Editing a nanobody against odorant-binding protein 28a

The target is general odorant-binding protein 28a from Drosophila melanogaster: FDEKEALAKLMESAESCMPEVGATDADLQEMVKKQPASTYAGKCLRACVMKNIGILDANGKLDTEAGHEKAKQYTGNDPAKLKIALEIGDTCAAITVPDDHCEAAEAYGTCFRGEAKKHGLL

The starting nanobody, numbered sequentially along its chain, is: EVKLVESGGGLVQPGGSLRLSCAASGFTVDDYIVGWYRQTPGKQRDLVADIIIKDFALYGDSVKGRFTISRDNTKNTVYLQMNSLKPEDTAVYYCAAISYKFDGKQYWGQGTQVTVSS

Structure prediction before any mutation:
């Protein structure tokens, strides 16, 4: 697992998404710092990024199978971290989210951040 | 060809300061994510600081408030100002760059030793 490469991929997607959703540098900073989105445009930035990397489908719903594949890529073959990542993904895929895909992305993000903190990953 | 050359390491007493420099050639520093990582023997490299788009920077938790990353585009150089140094900061400090726009490759310098000891 390579944190610098993961950051670069995140930034590539964010740069493409920012003009489409009208997000600002402040919205980007919140996302990179793993903080809650404070603006609607910031929520849309996260939705756009999640769709680009393939974990959010066209309807704004979490794609569980794609999420499992990403968990395998980003846990570096550590079985304990992979198990936790899969549990978090399954837990968060089951939550009820708003129909608005931007609000849905933030709701999923809140779930991910909360679950990660519970497991000591954040 | 992309090259990164670190300088400014050395021996300093606890509470002291050092300024590391990373001179870049073969690319423009504001087109890359450029930052500093450090490594102690037997451990993985840890993020110290990254400059992302413009002057937005990320810091490792153990250095927040003590270290400041900056860049000078006229010299194509990235700096790490290290204040209030602790023995735990002793490590080899590496400059690293990655472009998400052009080739996706990571470039690493040779490293500079920082030793904090009385």
């Amino acid at each position: 697992f390579d944190e610098k490469e993961a950051l670069a991929k995140l930034m590539e997607s964010a740069e493409s998404c920012m003009p489409e959703v009208g997000a600002t540098d402040a919205d980007l900073q919140e996302m990179v710092k793993k903080q809650p989105a404070s603006t609607y445009a910031g929520k849309c930035l996260r939705a756009c990024v999640m769709k680009n990397i393939g974990i959010l489908d066209a309807n704004g719903k979490l794609d569980t199978e794609a999420g499992h594949e990403k968990a395998k890529q980003y846990t570096g073959n550590d079985p304990a971290k992979l198990k936790i990542a899969l549990e978090i993904g399954d837990t968060c895929a089951a939550i009820t989210v708003p129909d608005d895909h931007c609000e849905a992305a933030e709701a999923y993000g809140t779930c991910f951040r909360g679950e990660a903190k519970k497991h000591g990953l954040l | 060809e992309v090259k990164l050359v670190e300088s400014g390491g050395g021996l300093v007493q606890p509470g002291g300061s050092l300024r590391l420099s990373c001179a870049a050639s073969g690319f423009t520093v504001d087109d890359y994510i450029v930052g500093w990582y450090r490594q102690t023997p037997g451990k993985q490299r840890d993020l110290v600081a990254d400059i992302i788009i413009k002057d937005f920077a990320l810091y490792g938790d153990s250095v927040k408030g003590r270290f400041t990353i900056s860049r000078d585009n006229t010299k194509n150089t990235v700096y790490l100002q290290m204040n209030s140094l602790k023995p735990e900061d002793t490590a080899v400090y590496y400059c690293a760059a990655i472009s998400y726009k052009f080739d996706g490759k990571q470039y690493w310098g040779q490293g500079t030793q920082v030793t904090v000891s009385s």

All structures and binding effects here come from computation rather than measurement.

1. Problem: Binder F56 rests against target Q29, V32 and K33, while Q106 hydrogen-bonds to target D2. Gain, loss or no change from F56Y+Q106K? Solution: A predicted loss. No reliable binding pose emerges to explain it, and the starting nanobody remains the working design.

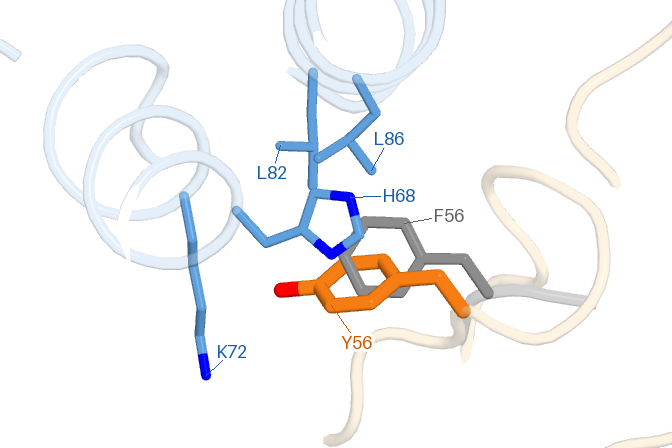
F56Y with target H68, K72, L82 and L86, the old binder overlaid on the new pose (old side chain gray, new orange, target blue). Each close-up shows one of several predicted models, with close polar atoms joined by dashes; the text follows the consensus of the predictions, so the two can differ.

2. Problem: In CDR2, I52 contacts target L7 and M11, while I53 grazes target M11 and L28. Which way does affinity move with I52L+I53L? Solution: Slightly upward in the prediction, and both edits stay. L52 keeps the same partners and L53 settles against target M11, so leucine's shape may suit this hydrophobic patch a little better.

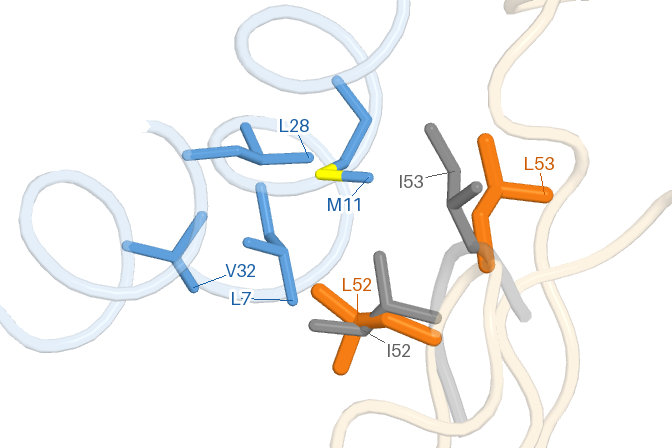
I52L+I53L with target L7, M11, L28 and V32.

3. Problem: In this working design, neither D31 in CDR1 nor F56 touches the target steadily. Does D31K+F56V bind more tightly? Solution: No, about as tightly by prediction, so neither edit is kept. K31 brushes target E15 and V56 meets target L28, Q29 and V32. Binder I33 and L53 lose target M11, perhaps offsetting those gains.

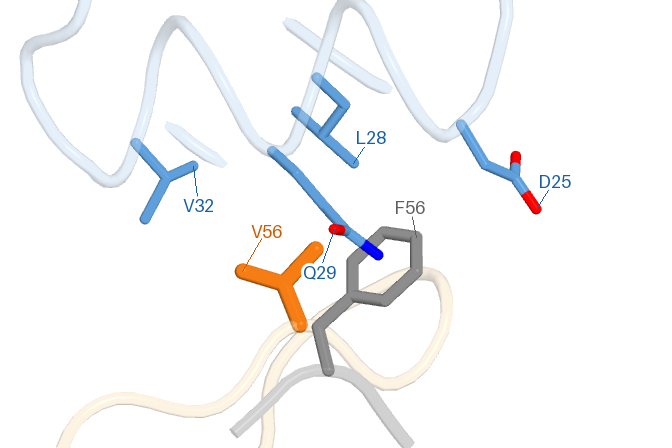
F56V with target D25, L28, Q29 and V32.

4. Problem: Consider D31K+D103P, replacing two aspartates without steady target contacts. Does it raise, lower or preserve binding? Solution: It raises predicted binding and becomes the working design. P103 in CDR3 lies against target E5, A8 and K9, while K31 finds no lasting partner. Proline may steady the loop, and shedding negative charge may suit this glutamate-rich helix, but neither edit is tested alone.

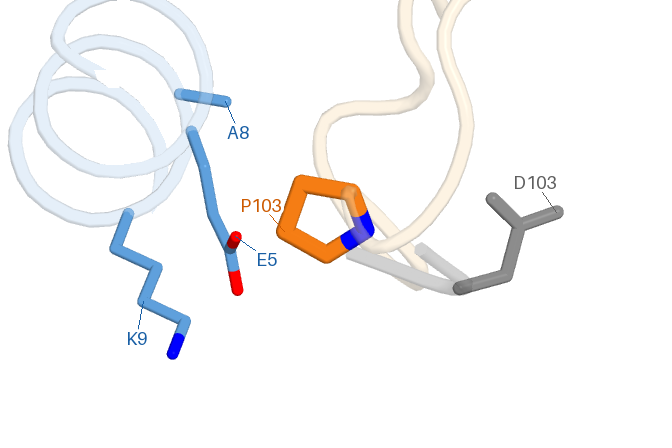
D103P with target E5, A8 and K9, the old binder overlaid.

5. Problem: Binder I98 contacts target K4 and E5, and P103 contacts target E5, A8 and K9. Does I98Y+P103K make a weaker binder? Solution: Yes, far weaker by prediction, with no dependable pose. Tyrosine may crowd the helix, or losing proline may loosen the loop.

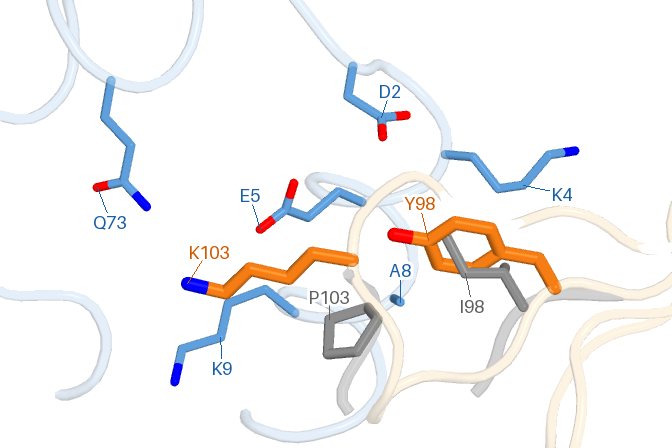
I98Y+P103K with target D2, K4, E5, A8, K9 and Q73.

6. Problem: The working design retains I98 and P103 against that same target helix. Is it a worse binder after I98F+P103G? Solution: Yes, it is predicted to bind far worse and cannot be placed reliably. Aromatic bulk at 98 or added flexibility at 103 could again be responsible.

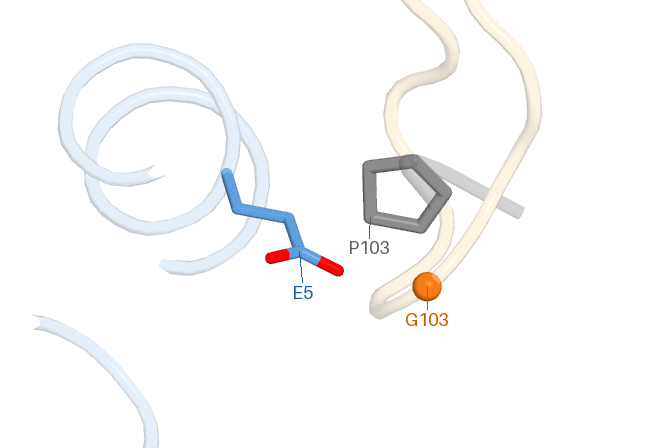
P103G with target E5, the old binder overlaid.

7. Problem: Binder F56 now lies against target Q29, V32 and K33, and Y100 against target A8 and M11. Gain, loss or no change from F56E+Y100M? Solution: A large predicted loss, with the pose uncertain. A charge beside target V32 may be costly, as may removing the ring that covers target M11.

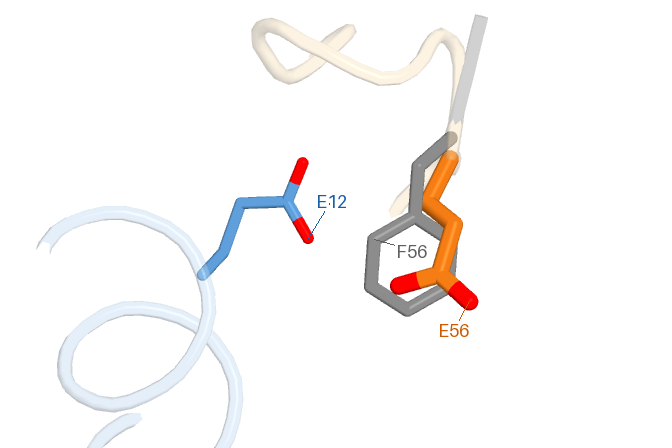
F56E with target E12, the old binder overlaid.

8. Problem: Binder D50 forms a salt bridge with target K4, and Y100 covers target A8 and M11. Which way does affinity move with D50E+Y100H? Solution: Sharply downward in the prediction, leaving no trustworthy pose. Glutamate keeps the charge but may be too long for the bridge, while histidine offers less hydrophobic surface than tyrosine.

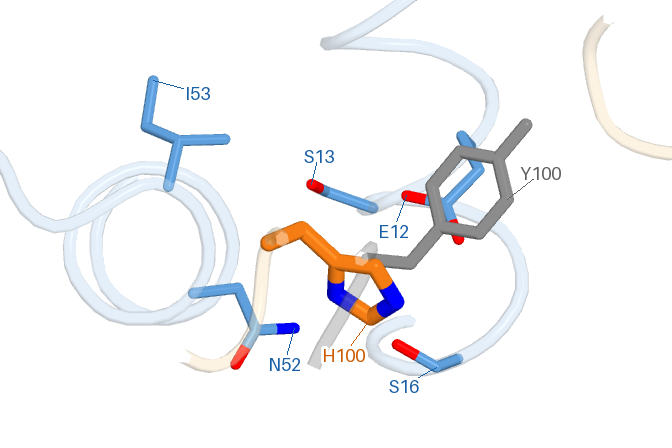
Y100H with target E12, S13, S16, N52 and I53, the old binder overlaid.

9. Problem: Binder F56 contacts target Q29, V32 and K33, while Q106 only skims target K4. Does F56V+Q106E bind more tightly than the working design? Solution: No, slightly less tightly by prediction. V56 meets target L28 and V32, and E106 reaches target F1. Binder I33, D50 and I98 lose some packing around target K4 and E5, which may outweigh the additions.

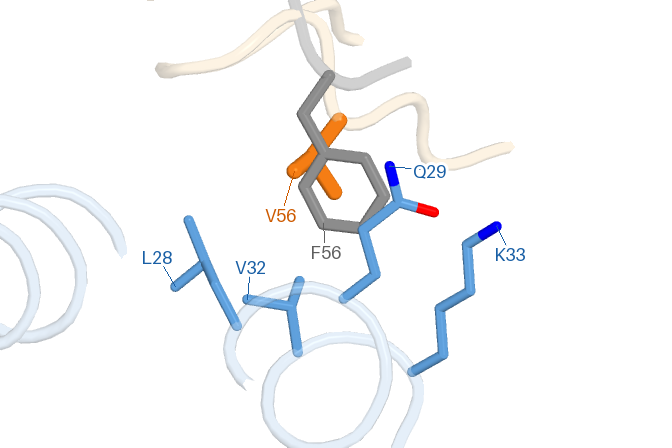
F56V with target L28, Q29, V32 and K33.

10. Problem: Consider L53M+S99I, where L53 touches target M11 and E15 and S99 grazes target A8. Does it raise, lower or preserve binding? Solution: It greatly lowers predicted binding. No convincing pose shows why, though isoleucine may need more room than the small serine leaves.

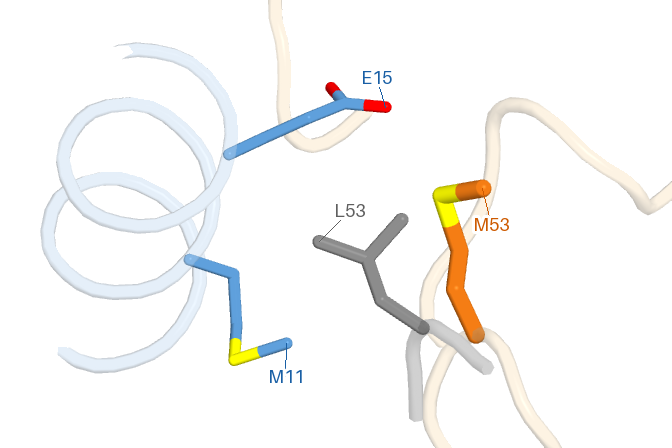
L53M with target M11 and E15.

11. Problem: Binder I98 still sits on target K4 and E5, and P103 on target E5, A8 and K9. Does I98D+P103N weaken binding? Solution: Yes, predicted binding is far weaker and the pose unresolved. Aromatic bulk cannot explain this loss. All the paired replacements here may disrupt a fit supplied by isoleucine, proline or both.

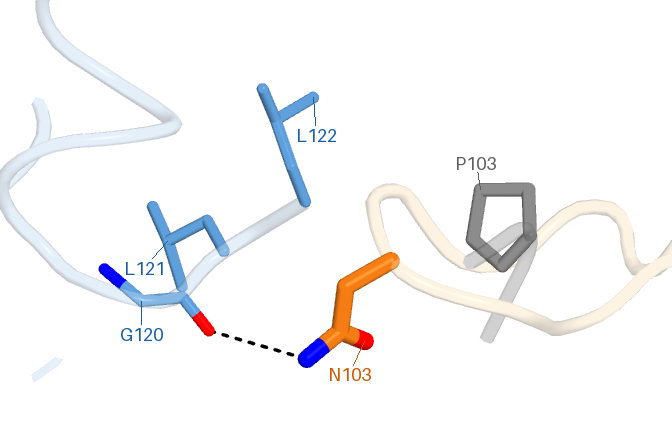
P103N with target G120, L121 and L122, the old binder overlaid.

12. Problem: Binder L52 nestles against target L7 and M11, and L58 against target V32. Is the binder worse after L52F+L58M? Solution: Yes, far worse in the prediction, without a reliable pose. Both replacements are hydrophobic, which suggests that this patch also demands a particular size or shape.

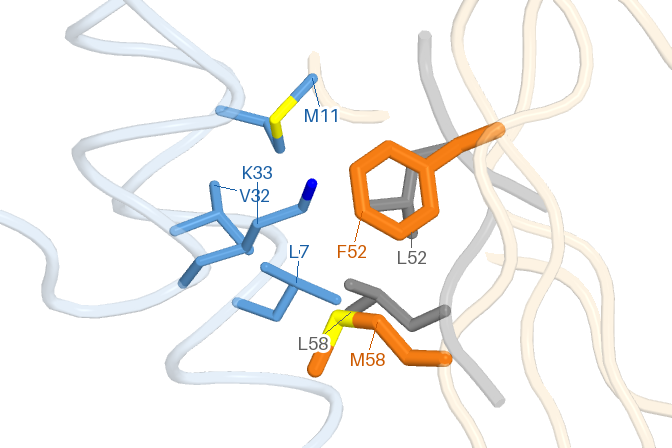
L52F+L58M with target L7, M11, V32 and K33.

13. Problem: Binder K54 touches target M18 and forms a salt bridge with target D25, while F56 contacts target Q29, V32 and K33. Gain, loss or no change from K54G+F56V? Solution: A large predicted gain, and both edits join the working design. G54 only brushes target D25 and L28, while V56 fits against target L28, Q29 and V32. Elsewhere, binder K31 gains a salt bridge to target E15, L52 reaches target V32, and L53 reaches target A14. Smaller side chains may let the nanobody reseat, repaying the lost bridge. F56V brings no gain in its earlier pairings, pointing to glycine or the combination without separating them.

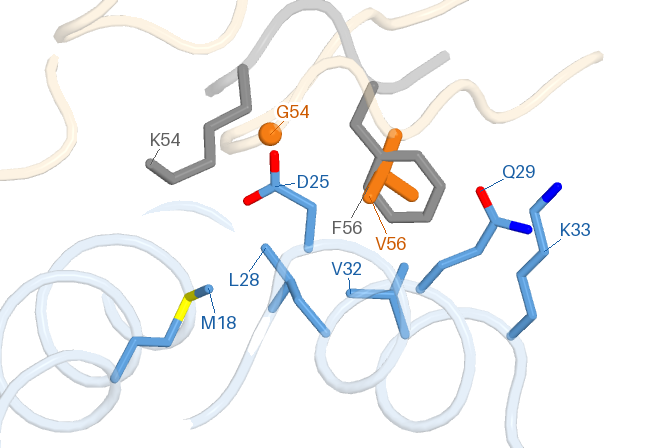
K54G+F56V with target M18, D25, L28, Q29, V32 and K33.

14. Problem: Binder K31 now pairs with target E15, and K101 rests on target E12. Which way does affinity move with K31D+K101D? Solution: Steeply downward by prediction, with no dependable pose. The aspartates probably repel the glutamates that the lysines complement.

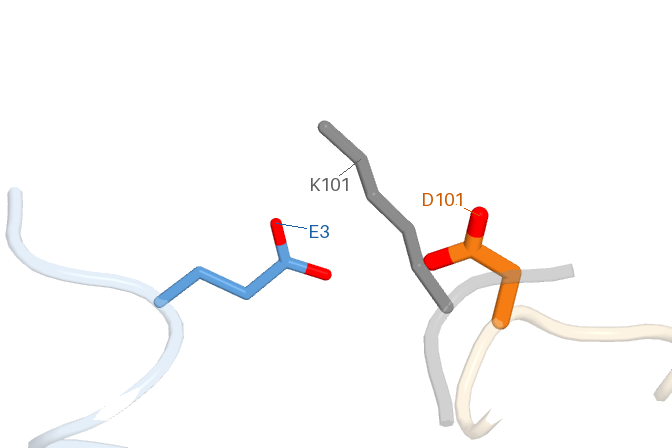
K101D with target E3, the old binder overlaid.

15. Problem: Binder G104 grazes target E5, and K105 has no steady partner. Does G104S+K105E bind more tightly? Solution: No, predicted binding is about equal, so the working design stands. S104 still only grazes target E5 and E105 remains unengaged, suggesting that these positions are peripheral.

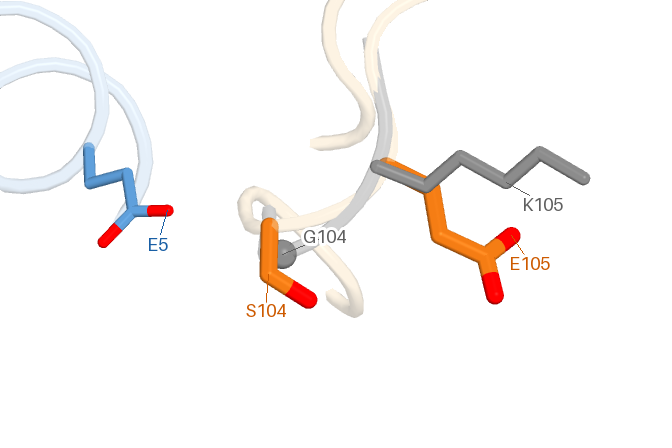
G104S+K105E with target E5.

16. Problem: Consider G54L+V56W, where G54 skims target D25 and L28 and V56 contacts target L28, Q29 and V32. Does it raise, lower or preserve binding? Solution: It lowers predicted binding greatly and leaves the pose uncertain. Restoring bulk plausibly blocks the fit that the small pair allows.

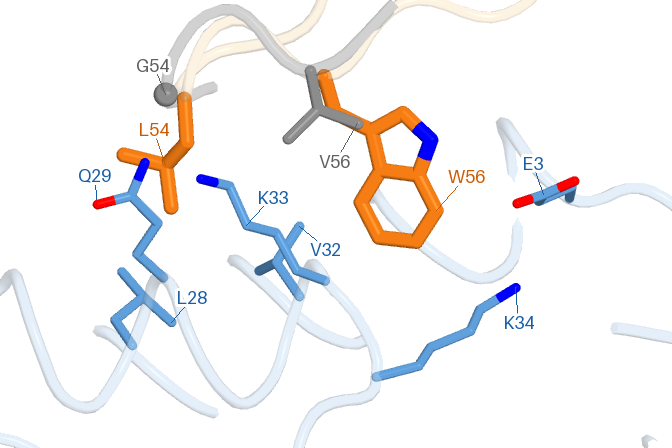
G54L+V56W with target E3, L28, Q29, V32, K33 and K34, the old binder overlaid.

The best design overall is design 13, carrying D31K+I52L+I53L+K54G+F56V+D103P: EVKLVESGGGLVQPGGSLRLSCAASGFTVDKYIVGWYRQTPGKQRDLVADILLGDVALYGDSVKGRFTISRDNTKNTVYLQMNSLKPEDTAVYYCAAISYKFPGKQYWGQGTQVTVSS

It is predicted to bind far better than the starting nanobody, with moderate confidence in the modelled interface.

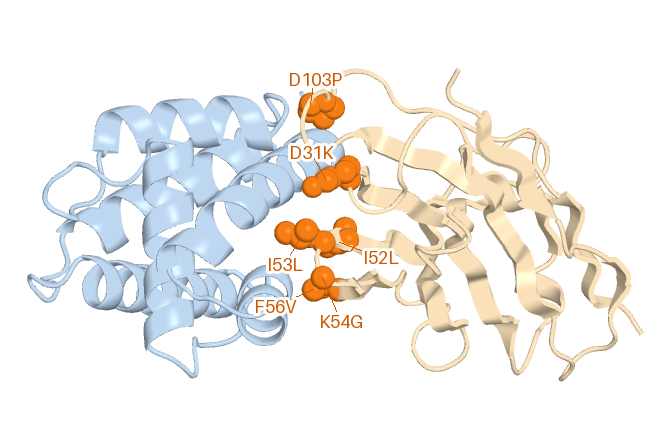
The final complex, with the target pale blue, the binder pale orange and changed side chains as orange spheres.

For this target, the predictions favor an aliphatic CDR2 surface: L52, L53, V56 and L58 over target L7, M11, A14, L28 and V32, with glycine at 54 accompanying the valine. They also favor complementary charges, with binder D50 facing target K4, and binder K31 and K101 facing target E15 and E12. In CDR3, they favor branched I98, aromatic Y100 and rigid P103 along the target helix from K4 to E12.

The predictions argue against bulky pairs at binder positions 54 and 56, acidic pairs at 31 and 101, and replacing I98 and P103 together. Even conservative pairs such as L52F+L58M can be costly. Because every design changes two residues, preferences at individual positions remain inferences.